Mutating an antibody against a Microcystis HMA domain protein

The target is a protein from Microcystis that contains an HMA (heavy-metal-associated) domain. The antibody's site on it spans a helix, the neighboring strands and their connecting loops.

Target sequence: MLVFSYKVTEVTTMTITLKVPSIACEGCANTITKAINNQQPAAQISVDVANKIVTVETTASRAEIAQWISEVGHTVESGSES

Starting antibody Fv, heavy and light variable domains: VH: QVQLVQSGAEVKKPGSSVKVSCKASGGTSIYYAISWVRQAPGQGLEWMGWINRIVEVPNYAQKFQGRVIITADESSNTAYMELNSLKSEDTAVYYCAKSIDESTPGTIIIRPDAFDIWGQGTMVTVSS VL: DIVLTQTPLSLPVSLGDQASISCRSSQSVVDSFGETRQHWYLQKPGQSPKLLIYKISNRASGVPDRFSGSGSGTDFTLKISRVEAEDLGVYFCSQIGLLGRITFGAGTKLELK

Structure prediction before any mutation:
Amino acid sequence: MLVFSYKVTEVTTMTITLKVPSIACEGCANTITKAINNQQPAAQISVDVANKIVTVETTASRAEIAQWISEVGHTVESGSES
Amino acid sequence: QVQLVQSGAEVKKPGSSVKVSCKASGGTSIYYAISWVRQAPGQGLEWMGWINRIVEVPNYAQKFQGRVIITADESSNTAYMELNSLKSEDTAVYYCAKSIDESTPGTIIIRPDAFDIWGQGTMVTVSS
Amino acid sequence: DIVLTQTPLSLPVSLGDQASISCRSSQSVVDSFGETRQHWYLQKPGQSPKLLIYKISNRASGVPDRFSGSGSGTDFTLKISRVEAEDLGVYFCSQIGLLGRITFGAGTKLELK
């Protein structure tokens, strides 16, 4: 009974919003997007360059997303929650 | 304004592979996604996966995970779909389709949306 | 995956008739960004599909105003106020859900009586 009562075996999908003050241009956005999609190919990503905000629909945790952004040389502001 | 031109029809034997190309031309937007959608004769539409040409990391429909390889070549503006281990049930027209590019200057959006431009379709026939 | 059920599967009409096509989803199609990415396509015989309506009710470029889309939650409707010969073909609803997962309805064939 794969779907009779409710979805089973599905991971939780969430929208995560991070402030990334180090974003300066679209090149930064492309680098961050590649970093996230290399780990989470299905993630849907929006980067607001002017406001330095990254929004991600993903099954990954906020900590994982922040770590992947940090690994490509960008700073994630602590205390951001979604 | 974007146009999508696909490679020509193919006839394949069961167990072989097919690789279909989709060349994009025209337009000024660069962040749009390319999806692959197939249609068996007399049947409906079935999404196979998508790729963004800037990121070049594909996302696959669960049904095709492990059998399909979707790639993109930014330098030639061409996306590819390779389907392995072909069966007669894979006989279909294969379309590439462009999502509406939601990105604007200063806001980059990487996700699929409505398919506003479709390629002409590539018939793949799998028969012994 | 979200299942889209279209009714009817075949819709015989006379030219000038009003037509209505229903698309029902197995669960809400509102994504985690709060958007409803429910779309309609028309496929004429021998042609690729063409975008007709996007995000429930927005007409694509070049689509006549006799086409309208509506709905919310799980129930979506495409209406054609006066059917013309060029409107004949198969109408597909689609949705884009969580993690960019895309599904299509089975199609509704709009055909002459």

Nothing here has been measured: all structures and effects on binding are model predictions. Numbering runs sequentially along each chain. Antibody residues are labelled heavy or light, and unlabelled contact partners belong to the target.

At the start, heavy CDR-H1 and CDR-H2 lie along the target helix from Glu26 to Asn38. CDR-H3 pairs its backbone with target Ile45, Val47 and Val49, while the light chain reaches Thr13, Thr15, Gln44 and Glu57. Each variant is compared with the template, the best design so far.

The first variant has threonine in place of light Arg37, a CDR-L1 residue that hydrogen-bonds to Gln44. The mutation is computed to be strongly unfavorable. No reliable bound structure emerges, perhaps because threonine is too short to reach where arginine does.

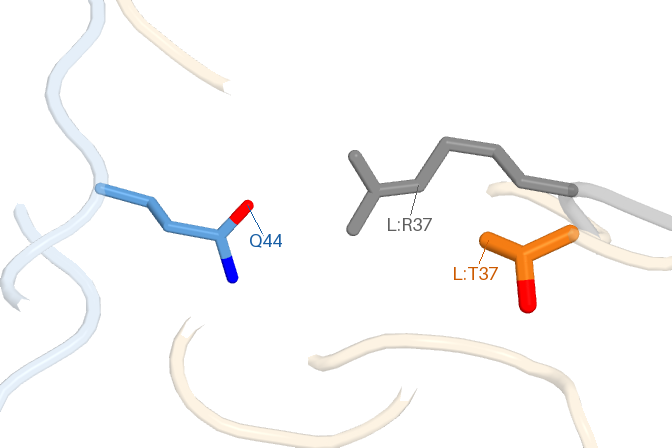
Threonine in place of light Arg37 near target Gln44, with the old side chain gray, the new one orange and the target blue. The close-ups each come from a single predicted structure, whose polar contacts are dashed; a bond that most other predictions lack is treated as absent in the text.

Next comes threonine in place of heavy Val55, which rests against Thr33, Lys34 and Asn37 of the helix. The modelled interface is essentially unchanged. Threonine touches the same residues, probably because it shares valine's branched shape and this polar surface tolerates a hydroxyl. The template keeps valine.

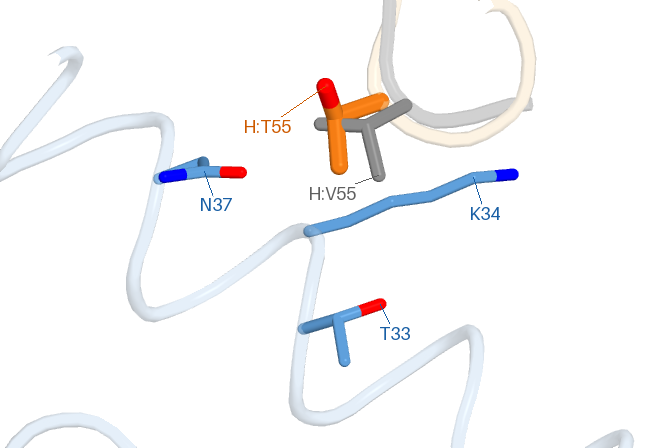
Threonine in place of heavy Val55, beside target Thr33, Lys34 and Asn37.

One variant combines alanine in place of heavy Val57 with phenylalanine in place of light Leu99. The valine touches Asn37, Asn38 and Pro41; the leucine, in CDR-L3, contacts Thr13, Ala42 and Glu57, to which its backbone also hydrogen-bonds. The modelled interface deteriorates. Alanine retains only Pro41, and phenylalanine trades Glu57 for Thr58 and Thr59. Either loss could be responsible.

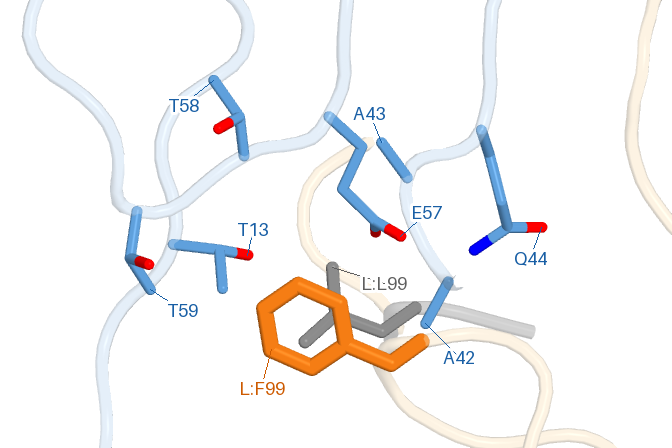
Phenylalanine in place of light Leu99, among target Thr13, Ala42, Glu57, Thr58 and Thr59.

Asparagine in place of light Leu99 changes that contact with Thr13, Ala42 and Glu57 on its own. This is computed to be unfavorable. Asparagine only grazes Ala42 and Gln44, and light Ser32 loses its bonds to Thr15. A new salt bridge from light Arg37 to Glu57 does not compensate, suggesting that leucine's nonpolar fit matters here.

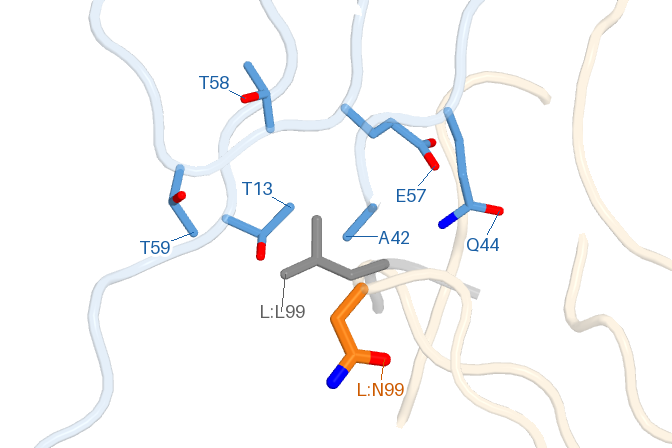
Asparagine in place of light Leu99, near target Thr13, Ala42, Gln44 and Glu57.

Valine in place of heavy Ile108 accompanies leucine in place of light Gly97. The isoleucine lies against Glu26 and Ala29 and pairs its backbone with Val47, while the glycine skims Gln44 and Glu57. Together they are computed to be unfavorable. Both positions keep their contacts, but light Ser32 loses its backbone bonds and light Leu98 leaves Thr13. Added bulk may displace the light loops, though neither mutation is isolated.

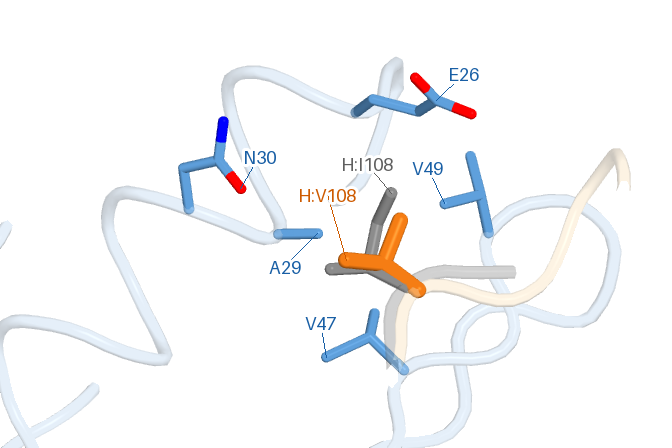
Valine in place of heavy Ile108, beside target Glu26, Ala29 and Val47.

Another pairing is serine in place of heavy Arg111, which leans on Gln44, and tyrosine in place of light Gly97, which lightly touches Gln44 and Glu57. The modelled interface deteriorates sharply, leaving no trustworthy complex. Removing a long side chain or crowding in a ring could each disturb the region around Gln44.

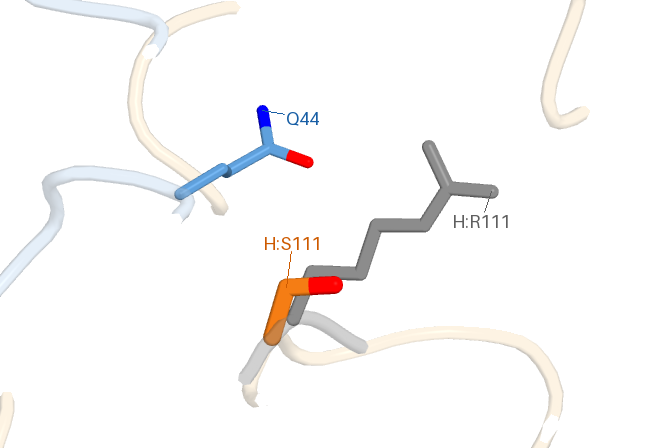
Serine in place of heavy Arg111, near target Gln44.

Methionine in place of light Gln38 alters a CDR-L1 position with no persistent target contact. The change is computed to be favorable, and this variant becomes the template. Methionine also stays clear of the target, while heavy Asn59 gains contact with Pro41. The effect is presumably indirect, perhaps through packing within the antibody.

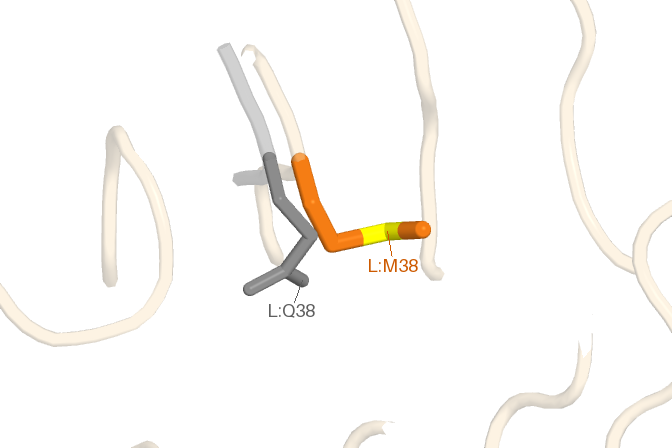
Methionine in place of light Gln38, with no target residue close enough to show.

Glutamine in place of heavy Val55, now against Asn30, Thr33 and Lys34, comes with tyrosine in place of light Asp31, which brushes Glu57. The modelled interface deteriorates. Glutamine hydrogen-bonds to Thr33 and tyrosine still only brushes Glu57, but heavy Val57 leaves Asn37 and heavy Asn59 leaves Pro41. The new bond, and added packing by light Phe33, apparently fail to offset such losses.

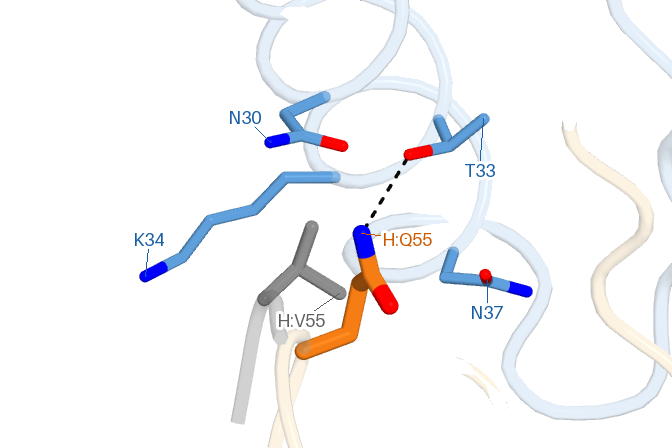
Glutamine in place of heavy Val55, along target Asn30, Thr33, Lys34 and Asn37.

Two isomer swaps follow: leucine in place of heavy Ile108, which meets Glu26, Ala29 and Val47, and isoleucine in place of light Leu98, which touches Thr13. The pair is computed to be highly unfavorable. Heavy Leu108 loses Glu26, but the other contacts at both positions persist. Branching may matter, yet the contacts hardly explain so large an effect.

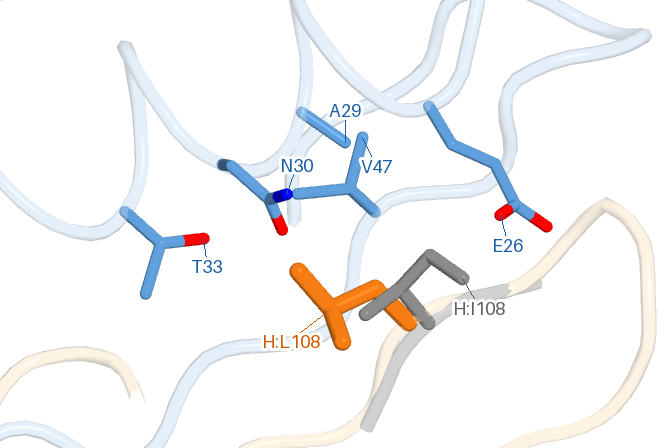
Leucine in place of heavy Ile108, near target Glu26, Ala29 and Val47.

Histidine in place of heavy Tyr31 joins glycine in place of light Ser32. The tyrosine hydrogen-bonds to Glu26, and the serine bonds to Thr15 and Glu57 through both side chain and backbone. The computed effect is about neutral, so the template stands. Histidine barely reaches Glu26 and Asn30, while glycine preserves the backbone bonds, hinting that the original side-chain bonds are dispensable.

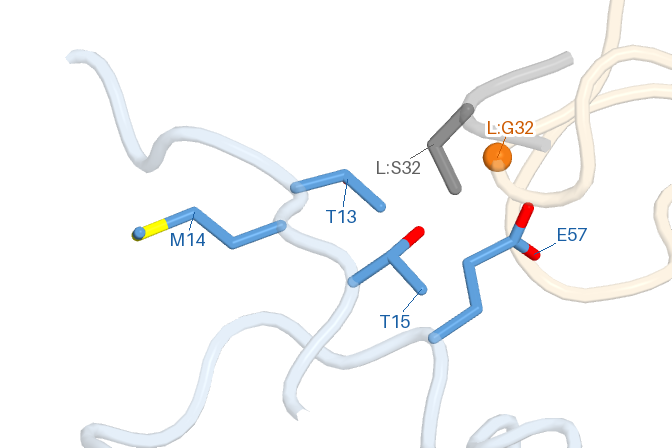
Glycine in place of light Ser32, beside target Thr15 and Glu57.

Arginine in place of light Ser32, the partner of Thr15 and Glu57, is combined with asparagine in place of light Leu99, which contacts Thr13, Ala42 and Glu57. The modelled interface deteriorates greatly. Arginine bonds to Ser46 but loses the bonds to Thr15, asparagine again makes little contact, and light Phe33 leaves Thr55 and Glu57. Asparagine was already unfavorable alone, and arginine's bulk may add to the damage.

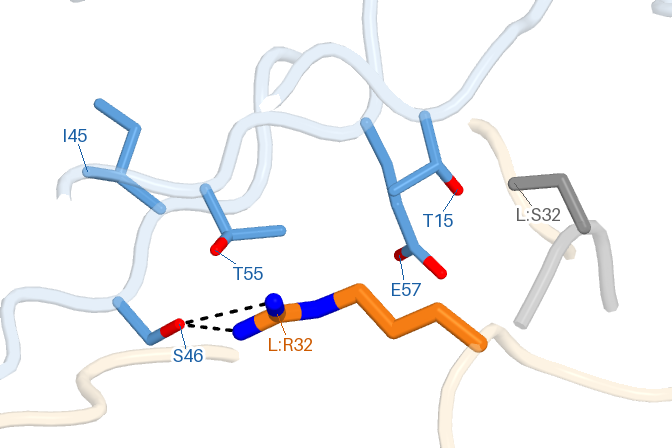
Arginine in place of light Ser32 near target Thr15, Ser46, Thr55 and Glu57, with the old binder laid onto the new pose.

Threonine in place of heavy Val55, on Asn30, Thr33 and Lys34, returns alongside threonine in place of heavy Gly106, whose backbone bonds to that of Val49. The modelled interface improves, and both mutations enter the template. Heavy Thr55 holds Thr33 and Lys34; heavy Thr106 keeps the backbone bond and adds packing against Ala50. That addition is the likelier cause, since heavy Thr55 alone was neutral, albeit in an earlier template.

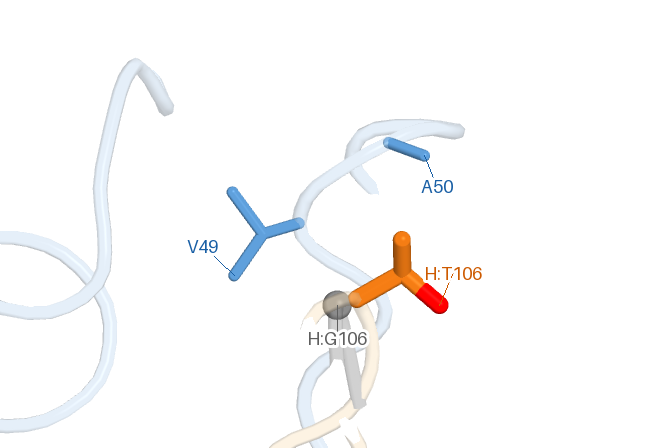
Threonine in place of heavy Gly106, beside target Val49 and Ala50.

In CDR-H2, isoleucine in place of heavy Trp50, which grazes Gln44, goes with valine in place of heavy Ile54, which touches Asn30. This variant is computed to be unfavorable. Valine keeps Asn30 and isoleucine has no lasting contact. Despite new hydrogen bonds to the helix, CDR-H3 loses packing on Ala50 and Ser46, possibly because the tryptophan supported that loop.

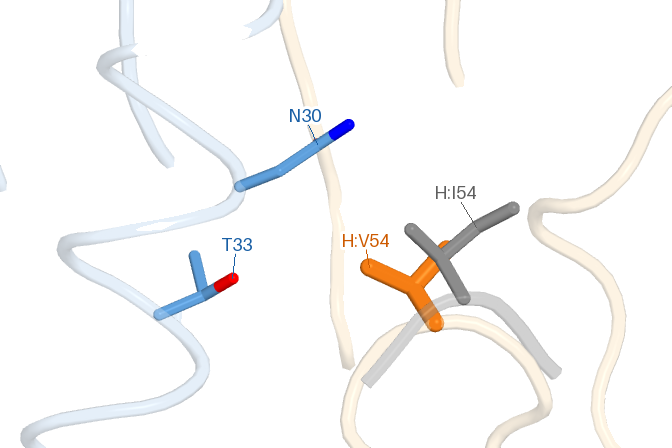
Valine in place of heavy Ile54, near target Asn30 and Thr33.

Threonine in place of light Ser32, bonded to Thr15 and Glu57, is paired with glutamate in place of light Leu99, against Thr13, Ala42 and Glu57. The computed result is severely unfavorable, with no dependable binding arrangement. Glutamate would bring negative charge close to target Glu57, and threonine might crowd the serine's space; their effects cannot be separated.

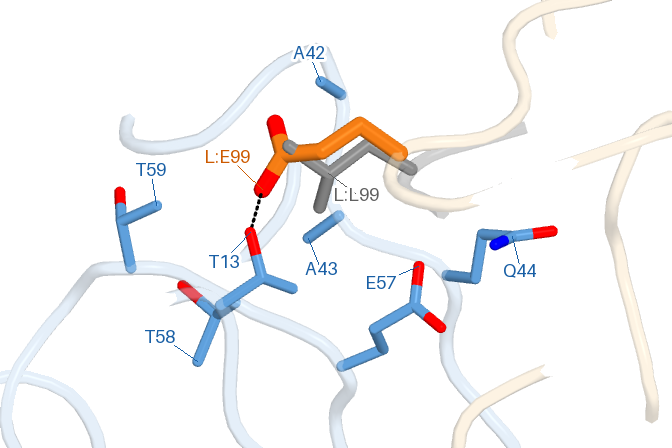
Glutamate in place of light Leu99, near target Thr13, Ala42, Gln44 and Glu57.

The next variant has isoleucine in place of heavy Pro112, which skims Gln44, and alanine in place of light Ser32, bonded to Thr15 and Glu57. The modelled interface deteriorates. Isoleucine gains a backbone bond to Gln44 and alanine keeps only its backbone bonds, while heavy Ile109 leaves Ser46. Losing proline's rigidity may reshape CDR-H3, though the missing serine hydroxyl could also contribute.

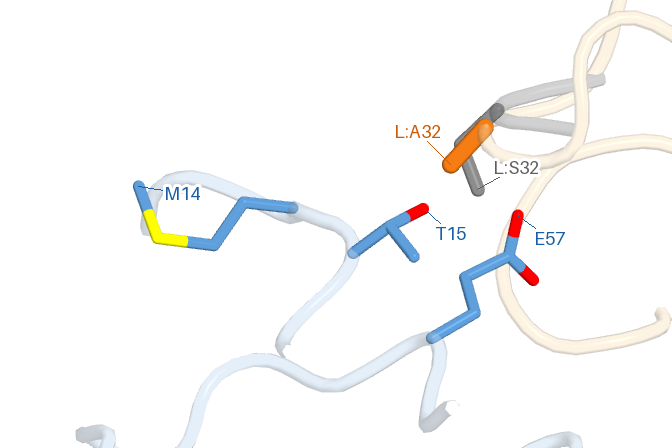
Alanine in place of light Ser32, beside target Thr15 and Glu57.

Isoleucine in place of heavy Tyr31, which bonds to Glu26, comes with isoleucine in place of heavy Val57, which now touches Asn37. The combination is computed to be favorable and becomes the template. Heavy Ile31 has no steady contact, whereas heavy Ile57 spans Lys34, Asn37 and Asn38. Fuller coverage of the helix is a plausible reason, though neither mutation is tested alone.

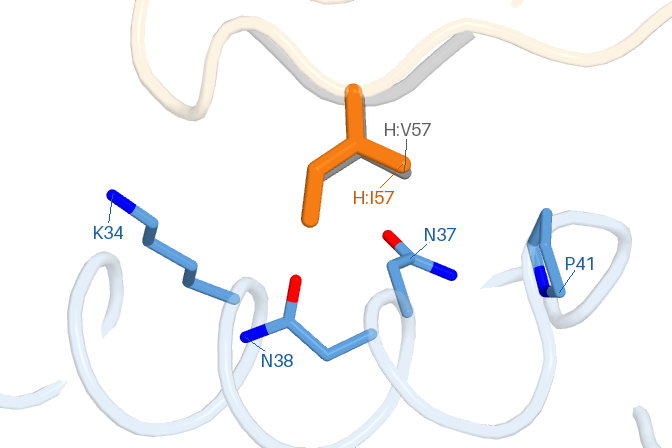
Isoleucine in place of heavy Val57, near target Lys34, Asn37, Asn38 and Pro41.

Serine in place of heavy Asn52 and glutamate in place of heavy Pro112 change residues that just brush Thr33 and Gln44, respectively. The modelled interface deteriorates markedly. Serine makes no stable contact and glutamate's backbone bonds to Gln44, while heavy Ile109 and light Phe33 both leave Ser46. As before, replacing the proline may alter the loop's shape, but the serine could share responsibility.

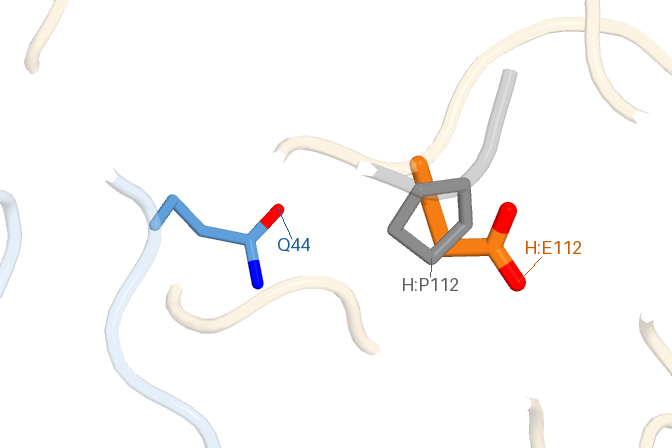
Glutamate in place of heavy Pro112, near target Gln44.

Leucine in place of heavy Ile57 rearranges the side chain lying on Lys34, Asn37 and Asn38. The mutation is computed to be strongly unfavorable, and no credible complex is predicted. Since the two are equal in size, this position probably prefers branching next to the backbone, as in valine and isoleucine.

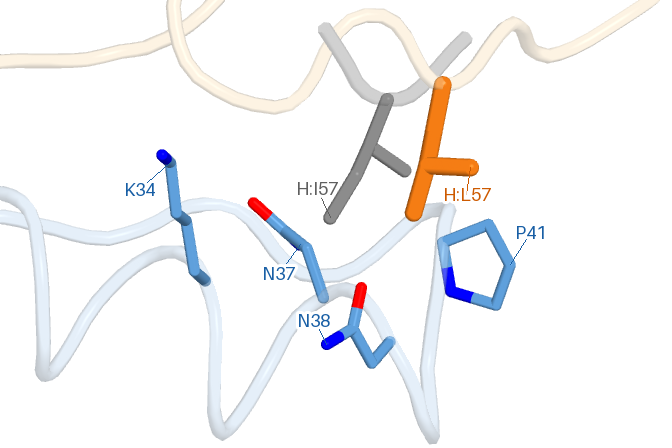
Leucine in place of heavy Ile57, near target Lys34, Asn37, Asn38 and Pro41.

The best design overall carries light Met38 with heavy Ile31, Thr55, Ile57 and Thr106. Its interface is confidently modelled and predicted to be far better than the starting one.

Final sequence: VH: QVQLVQSGAEVKKPGSSVKVSCKASGGTSIIYAISWVRQAPGQGLEWMGWINRITEIPNYAQKFQGRVIITADESSNTAYMELNSLKSEDTAVYYCAKSIDESTPTTIIIRPDAFDIWGQGTMVTVSS VL: DIVLTQTPLSLPVSLGDQASISCRSSQSVVDSFGETRMHWYLQKPGQSPKLLIYKISNRASGVPDRFSGSGSGTDFTLKISRVEAEDLGVYFCSQIGLLGRITFGAGTKLELK

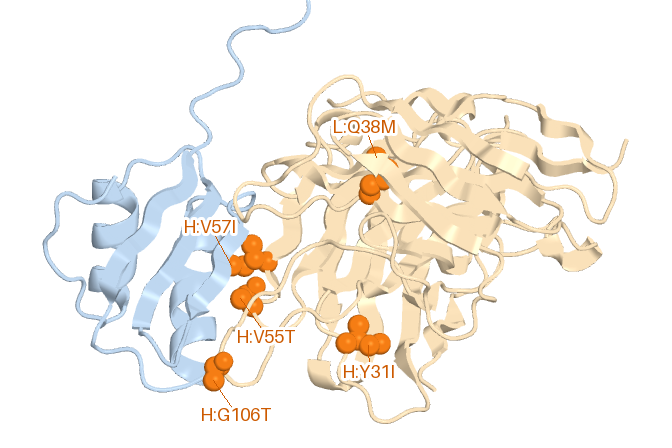
The final complex, with the target pale blue, the antibody pale orange and the mutated side chains as orange spheres.

Against the target helix, the predictions favor compact branched side chains: heavy Ile54 on Asn30, threonine or valine at heavy 55, and isoleucine at heavy 57 across Lys34, Asn37 and Asn38. Along the strand, they favor backbone pairing with Val47 and Val49, with heavy Ile108 covering Glu26 and Ala29, heavy Ile109 on Ser46 and heavy Thr106 reaching Ala50. In the light chain, they favor serine or glycine at 32 beside Thr15 and Glu57, nonpolar Leu98 and Leu99 around Thr13 and Ala42, and methionine at 38 away from the contact surface.

The clearest predicted liabilities are threonine at light 37, asparagine at light 99 and leucine at heavy 57. Paired mutations also caution against enlarging light Gly97 or Ser32, placing an acid near target Glu57, and replacing heavy Pro112. Throughout, the predictions tend to favor shape fit and preserved loop geometry over an extra hydrogen bond.